Side-chain replacements in a minibinder against a VapC family toxin

The target is a type II toxin-antitoxin system VapC family toxin from Actinospica.

Target sequence: MSERKPIGLLDTRTLIDIEDIPDERLPIVSEVCAISMAELMMGVHMARDAADRSARITKLLTVGANFDPLPFGDKATNSFNALVGLTVAIGRNPKPRKNDLMIAATAVANGLPLYTANIDEFKGLESMLEVVEVRRR

Starting binder sequence: SPLKEAVEYQKGRIEGMIKELSKYRSISKPALKSYTAALKKLKKEVDGITDLAKLERLSEEAKQNMAKARAEVEKGQLEDFKRKHGLN

The two are predicted to dock like this:
């Protein structure tokens, strides 16, 4: 049996897809952050049609009932500053990555690994951030 | 052990929830006391757990209590706003 990490922060895509991910590939305790909640809320407004909007509302309500989102506080702000600095240093534009960097900053501030299917998005940040790949298989 | 580490983490999370509740306004004192008592009981039940399924269930209960408390605060804030500005 693979050893699961005790705690981890889920990125927004992992949170959206959580019901399709085997428990063994998730941490024992899953955390979500305020940025992911904001993205889910924005997604309700951006829904394509009424059926899509209804599904996004249902997801938002389910997540809200089952998670206590980690705030974006002073430690997260300081971590975000350092992550932006590192992003620029490795030649990447932080602007289109702002939400991903804020999610990563929340993970760093809380000492949590970040769970994502898109590890390439966080390449180069390994000195500050532990990233765990979520594989669907 | 990862499970023992997860238990200690969840105890800390519940303690943080209890501290956050103590700062809430626009929620009735009986409701606040009820949510606080529920969280204190859950923190105690999480302590020393070796059953992963039970830890997951108790952790979900704590998060659900906190979500309900926040919903009541949000509702109370709206009611306070309406009263302050003469709205119904």
């Amino acid at each position: 049996m693979s050893e699961r990490k005790p705690i981890g922060l889920l990125d927004t895509r992992t949170l959206i897809d959580i019901e399709d991910i085997p428990d063994e590939r998730l941490p024992i305790v899953s955390e979500v952050c305020a940025i992911s909640m904001a993205e889910l809320m924005m997604g309700v407004h951006m829904a394509r049609d009424a059926a899509d909007r209804s599904a996004r509302i249902t997801k938002l309500l389910t997540v809200g009932a089952n998670f206590d989102p980690l705030p974006f506080g002073d430690k997260a702000t300081n971590s975000f500053n350092a992550l932006v600095g590192l992003t620029v240093a490795i030649g990447r534009n932080p602007k289109p990555r702002k939400n991903d960097l804020m999610i990563a900053a929340t993970a760093v501030a809380n000492g949590l690994p970040l769970y994502t299917a898109n590890i390439d998005e966080f390449k180069g940040l390994e000195s500050m951030l532990e990233v765990v790949e979520v594989r669907r298989r | 052990s990862p499970l023992k580490e997860a238990v200690e983490y969840q105890k800390g999370r519940i303690e943080g929830m209890i501290k956050e509740l103590s700062k809430y306004r626009s929620i009735s004192k009986p409701a606040l006391k009820s949510y606080t008592a529920a969280l204190k009981k859950l923190k105690k039940e999480v302590d020393g757990i070796t059953d992963l399924a039970k830890l997951e269930r108790l952790s979900e209960e704590a998060k659900q209590n906190m979500a309900k408390a926040r919903a009541e605060v949000e509702k109370g804030q709206l009611e306070d706003f309406k009263r302050k500005h003469g709205l119904n």

All structures and binding outcomes described here are computed predictions, not laboratory measurements.

1. The variant E5L/Y9W/Q10Y alters helix 1 of the parent sequence, meaning the best binder so far. Binder Glu5 rests on target Pro6 and binder Gln10 on target Val29, while binder Tyr9 lies against target Ile7, Val29 and Glu31 and hydrogen-bonds to Glu31. The replacements yield a binder predicted to grip far less firmly, and are discarded. Leu5 and Tyr10 keep their predecessors' partners. Trp9 retains the hydrogen bond but leaves Val29 and reaches target Asn110 and Leu112, and binder Ala6 loses target Pro6 and Ile28. The larger rings may displace the helix, although no single replacement can be blamed.

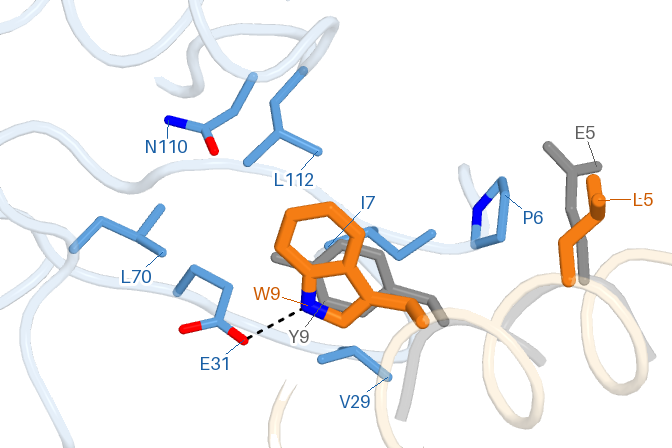
Y9W and E5L near target Pro6, Ile7, Val29 and Glu31, with old side chains gray, new ones orange and target residues blue. Dashes in these pictures mark polar contacts in a single prediction; the description keeps to bonds found in a majority of the models.

2. Y9L/M17Y/Q64H replaces Tyr9 together with binder Met17, which lies against target Asp68, and binder Gln64, which grazes target Ala65. When these are introduced, predicted binding is greatly weakened, and the parent sequence stays. No reliable arrangement of the complex emerges. Leucine lacks tyrosine's ring and hydroxyl, a plausible cause that cannot be separated from the other changes.

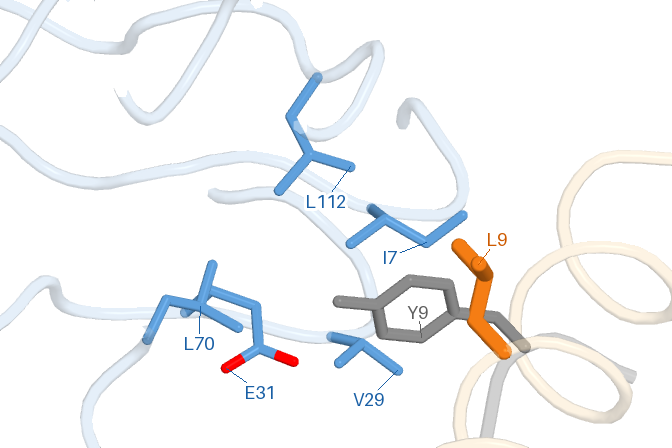
Y9L, superimposed on the parent's pose, near target Ile7, Val29 and Glu31.

3. Y9V alone puts a short, branched side chain in place of the tyrosine that spans target Ile7, Val29 and Glu31. The target is expected to find this a far looser partner, and the replacement is dropped. The binder cannot be placed with confidence. Valine is probably too short to cover this patch, and it offers Glu31 no side-chain hydrogen bond.

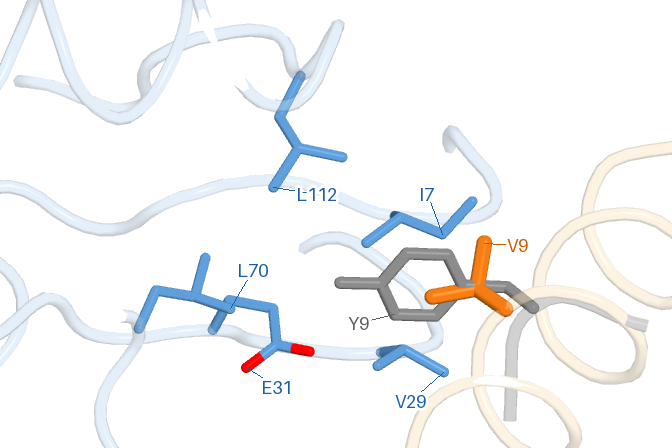
Y9V, overlaid on the parent's pose, beside target Ile7, Val29 and Glu31.

4. In R13I/L52Q/A67G, the most connected residue replaced is binder Arg13, which packs against target Glu31, forms salt bridges with Glu31 and Asp68, and hydrogen-bonds to the Asp68 backbone. On binder helix 3, Leu52 brushes target Arg4 and Ile28, and Ala67 brushes target Gly64. Versus the parent sequence, the variant is predicted to bind far worse and is not kept. Its position on the target is unresolved. Lost charge pairing could be responsible, though glycine may also destabilize the helix.

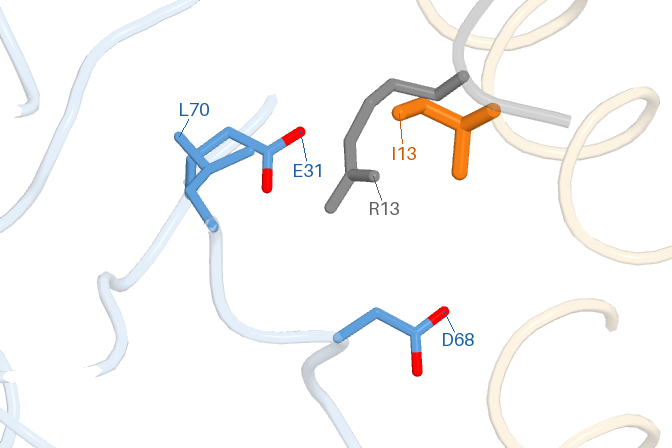
R13I beside target Glu31, Asp68 and Leu70.

5. A6V/Y9F/M66V enlarges binder Ala6, which sits against target Pro6 and Ile28, removes the Tyr9 hydroxyl, and shortens binder Met66, which has no consistent target contact. With these present, the modelled hold loosens sharply, so the parent sequence stands. No dependable pose is found. Phenylalanine cannot hydrogen-bond to target Glu31, and valine may crowd position 6, but neither effect is isolated.

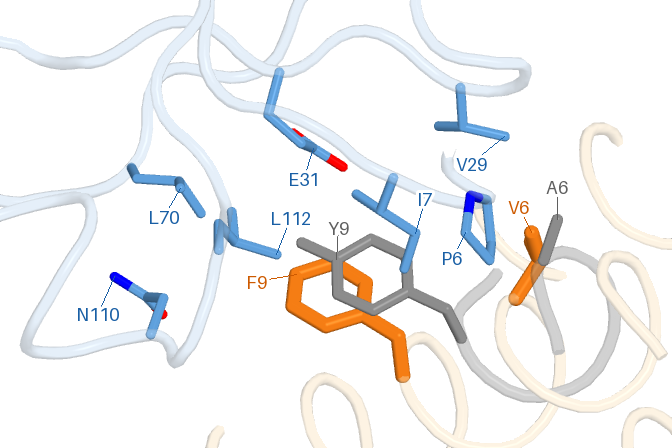
Y9F and A6V near target Pro6, Ile7, Val29 and Glu31.

6. R13I by itself removes the arginine bridging target Glu31 and Asp68. The model suggests that it leaves affinity far lower than before, and it is rejected. The binder again has no well-defined placement. This replacement is therefore enough to produce a loss like that of variant 4, presumably because isoleucine can neither balance the acidic side chains nor bond to the target backbone.

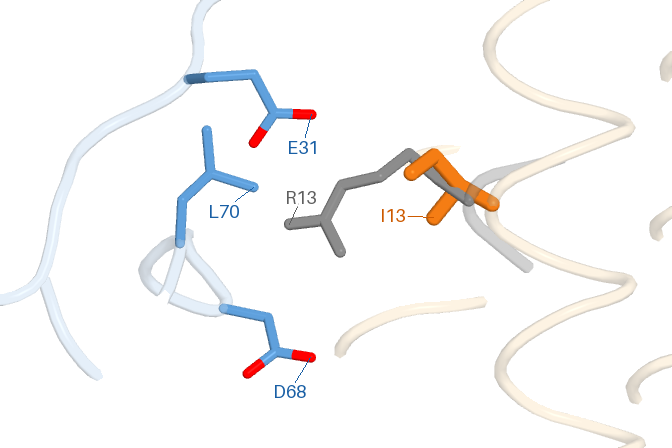
R13I with target Glu31, Asp68 and Leu70.

7. L52I/A67V/R70L changes the lightly touching binder residues Leu52 and Ala67, along with binder Arg70, which forms a salt bridge with target Asp68. It yields a binder predicted to grip much less firmly and is set aside. No trustworthy complex is obtained. Losing a positive charge beside Asp68 is a likely contributor, but isoleucine and valine also suit a helix less well than the residues they replace.

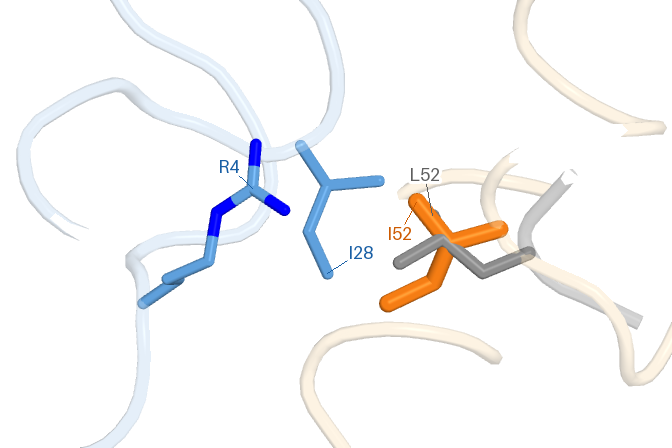
L52I near target Arg4 and Ile28.

8. Y9R substitutes a long, positive side chain for the tyrosine bonded to target Glu31. When it is introduced, computed binding is severely weakened, and Tyr9 is retained. The docking becomes uncertain. Arginine could in principle pair with Glu31, so the result suggests that the ring's fit against target Ile7 and Val29 matters too.

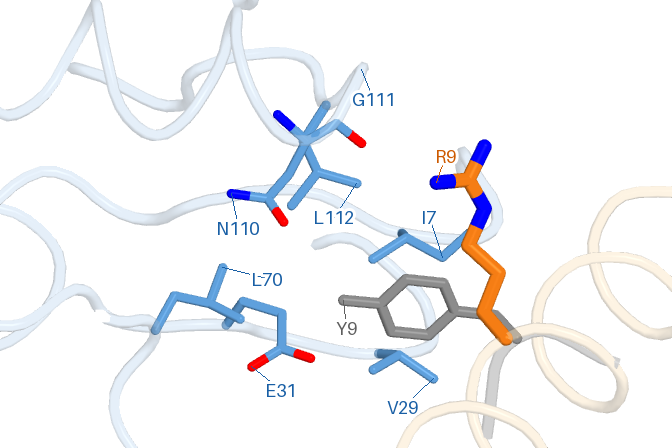
Y9R, laid onto the parent's pose, near target Ile7, Val29, Glu31 and Leu112.

9. E56Q turns binder Glu56, a helix 3 residue without a persistent target contact, into its neutral amide. The target is predicted to find this a tighter partner, and the variant becomes the parent sequence. Gln56 hydrogen-bonds to the backbone of target Ile28. An amide can donate a hydrogen bond where a carboxylate cannot, which may explain the gain.

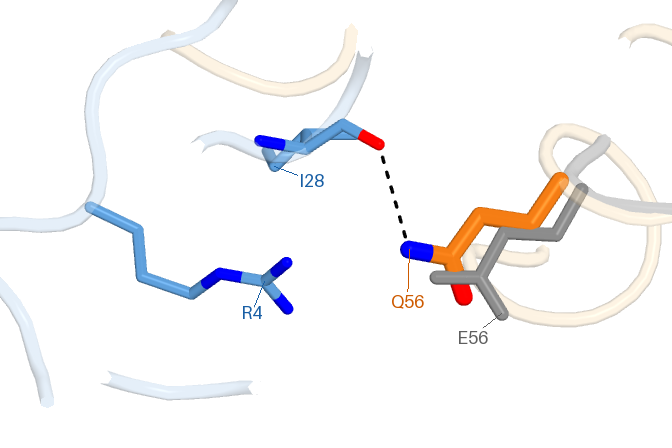
E56Q near target Arg4 and Ile28.

10. S59D places an acid at binder position 59, where serine only skims target Val29. Versus the parent sequence, it is predicted to bind better, and it is carried forward alongside E56Q. Asp59 still only skims Val29, and binder Lys63 stops packing against target Asn66. These contacts do not explain the improvement.

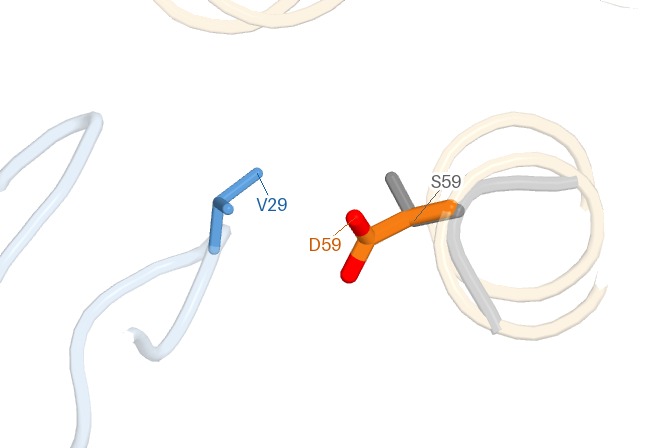
S59D beside target Val29.

11. D59H exchanges that aspartate, at the edge of target Val29, for an imidazole ring. With it present, the binder's hold is expected to loosen greatly, so Asp59 stays. His59 makes marginal contact with target Glu31, and binder Lys63 regains target Asn66. Farther along, binder Met66 and Ala67 lose target Asp68 and Ala65 respectively, and binder Arg70 loses its hydrogen bond to the target Phe67 backbone. The bulkier residue may shift helix 3.

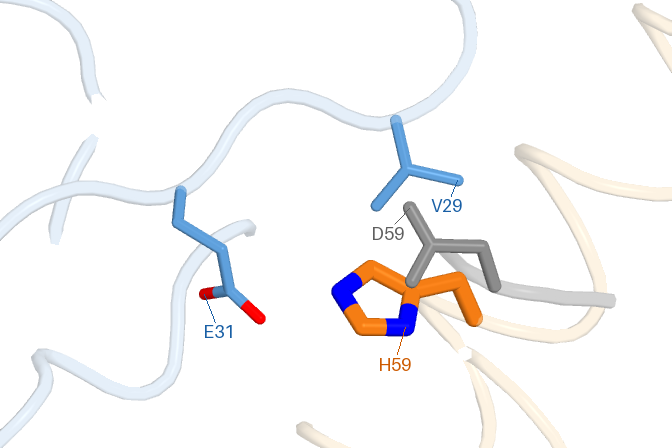
D59H near target Val29 and Glu31.

12. K63F replaces binder Lys63, which in the parent sequence hydrogen-bonds to the backbone of target Ser30, forms a salt bridge with Glu31, and lies along Phe67 and Asp68. The model suggests a much lower affinity, and the replacement is abandoned. No convincing binding mode remains. A rigid, uncharged ring probably cannot substitute for a flexible chain that brings an amino group to this polar site.

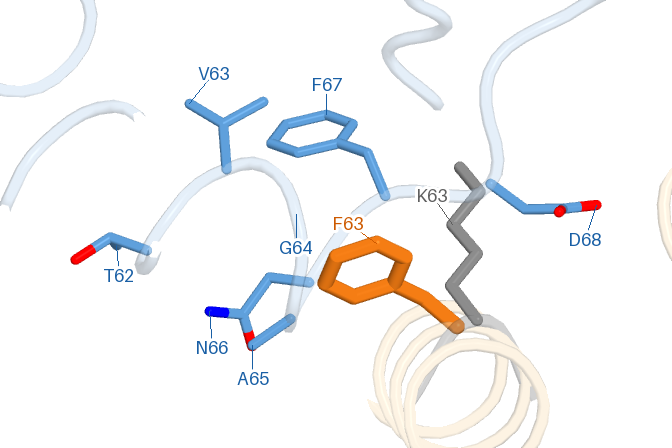
K63F, superimposed on the parent's pose, near target Asn66, Phe67 and Asp68.

13. Q10V/L55F/R70K involves both contacting helices. Binder Gln10 rests on target Val29, and binder Leu55 scarcely reaches target Ile28. Binder Arg70 packs and pairs with target Asp68 and bonds to the Phe67 backbone. The combination yields a binder predicted to grip more firmly, and all three replacements enter the parent sequence. Val10 stays on Val29, Phe55 covers Ile28 and Val29, and Lys70 keeps only the salt bridge. Binder Lys63 gives up its Glu31 salt bridge and its packing on Asp68. Fuller burial of the hydrophobic Ile28 and Val29 may outweigh these losses, but the credit belongs to the group.

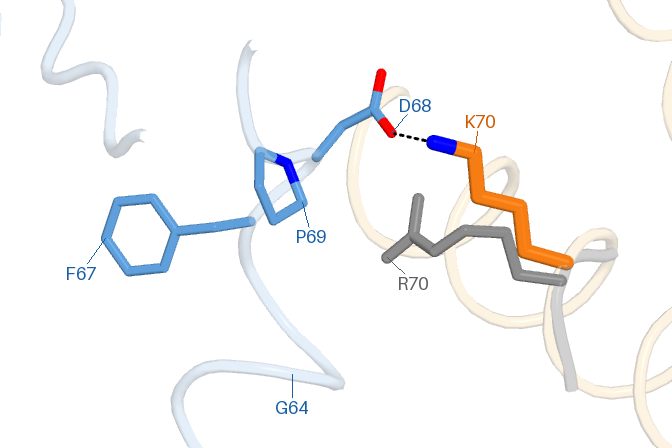
R70K near target Gly64, Phe67, Asp68 and Pro69.

14. E5M makes binder Glu5, which leans on target Pro6, nonpolar. Versus the parent sequence, it is predicted to bind about equally well, and it is not adopted. Met5 makes the same contact, suggesting that the carbon portion of either side chain suffices.

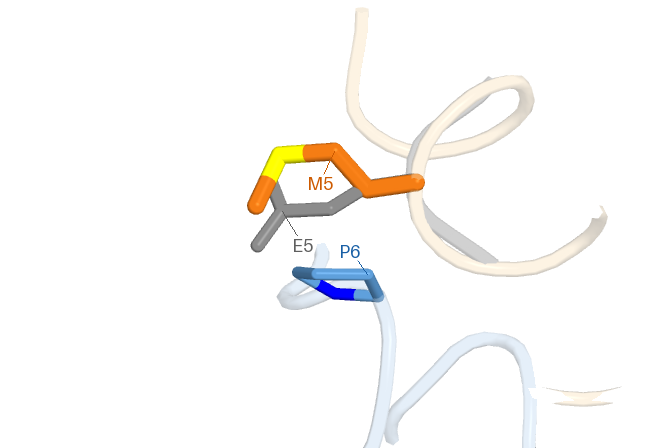
E5M beside target Pro6.

15. Y9N puts a small amide in place of the binder tyrosine that contacts target Ile7, Val29 and Glu31. With this replacement, the predicted hold loosens drastically, and the parent sequence is unchanged. The model settles on no clear pose. Asparagine can donate hydrogen bonds, but it probably lacks both the reach and the nonpolar surface of tyrosine.

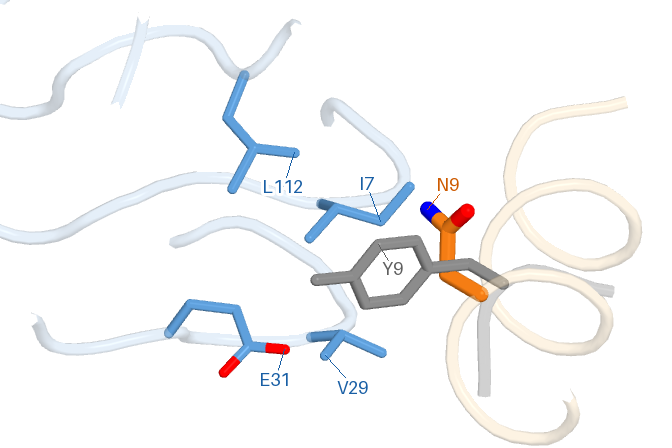
Y9N, overlaid on the parent's pose, near target Ile7, Val29 and Glu31.

16. I14V shortens binder Ile14, a helix 1 residue with no regular target contact. The model suggests that affinity remains about where it was, and Ile14 is kept. Val14 is likewise out of contact, consistent with a conservative change outside the interface.

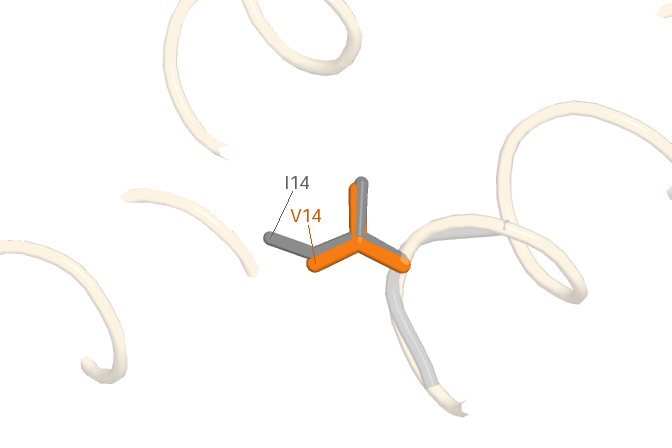
I14V, with no target residue close enough to be drawn.

17. V10Y places a large aromatic residue where binder Val10 meets target Val29. It yields a binder predicted to grip less firmly, so Val10 remains. Tyr10 hardly touches Val29. Binder Gln56 loses its bond to the target Ile28 backbone, and binder Lys63 leaves target Ser30 and Phe67 for the Asn66 backbone. New packing of binder Leu3 on target Ile28 and binder Arg13 on target Glu31 apparently does not compensate. The ring may be too large for a space that accepts glutamine or valine.

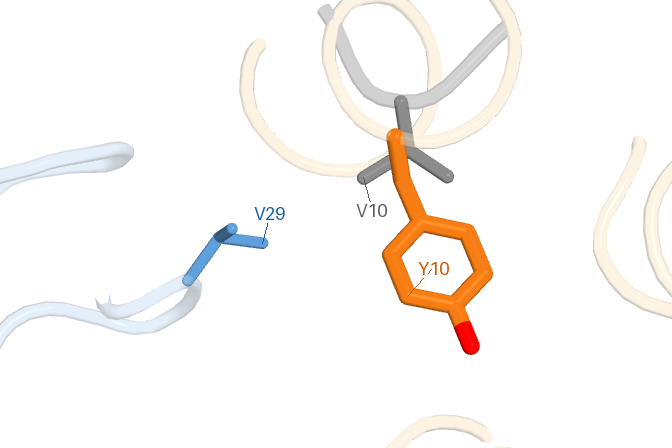
V10Y beside target Val29.

The best design overall is variant 13, which carries Q10V/L55F/E56Q/S59D/R70K. It is predicted to bind far better than the starting binder, with a confidently modelled interface.

Final binder sequence: SPLKEAVEYVKGRIEGMIKELSKYRSISKPALKSYTAALKKLKKEVDGITDLAKFQRLDEEAKQNMAKAKAEVEKGQLEDFKRKHGLN

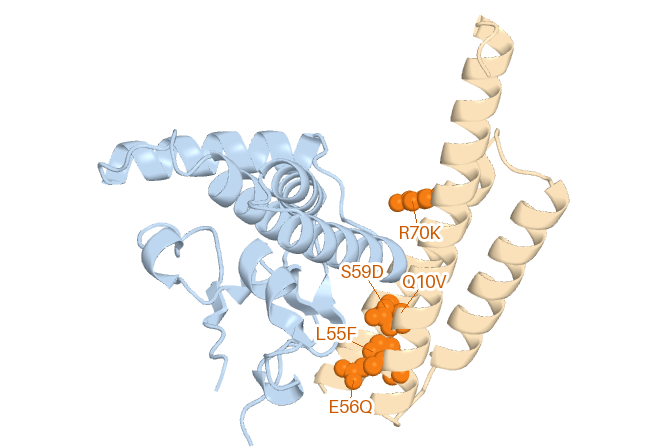
The final complex, with the target pale blue, the binder pale orange and side chains that differ from the start shown as orange spheres.

The predictions favor a binder that covers the target's hydrophobic Pro6, Ile7, Ile28 and Val29 while presenting positive charge to Glu31 and Asp68. On binder helix 1, they favor tyrosine at position 9, combining ring packing with a hydrogen bond to Glu31, and arginine at 13, bridging both acids. Compact residues at 6 and 10 complete this face, while positions 5 and 14 tolerate the replacements tried.

On binder helix 3, the predictions favor glutamine at 56 and lysine at 63 as donors to the target backbone, and aspartate at 59 for reasons that remain unclear. Phenylalanine at 55 and lysine at 70 are supported only as a set with valine at 10. The changes to avoid, on this computed evidence, are replacing Tyr9, putting nonpolar residues in place of Arg13, Lys63 or possibly the positive residue at 70, and introducing tyrosine at 10 or histidine at 59.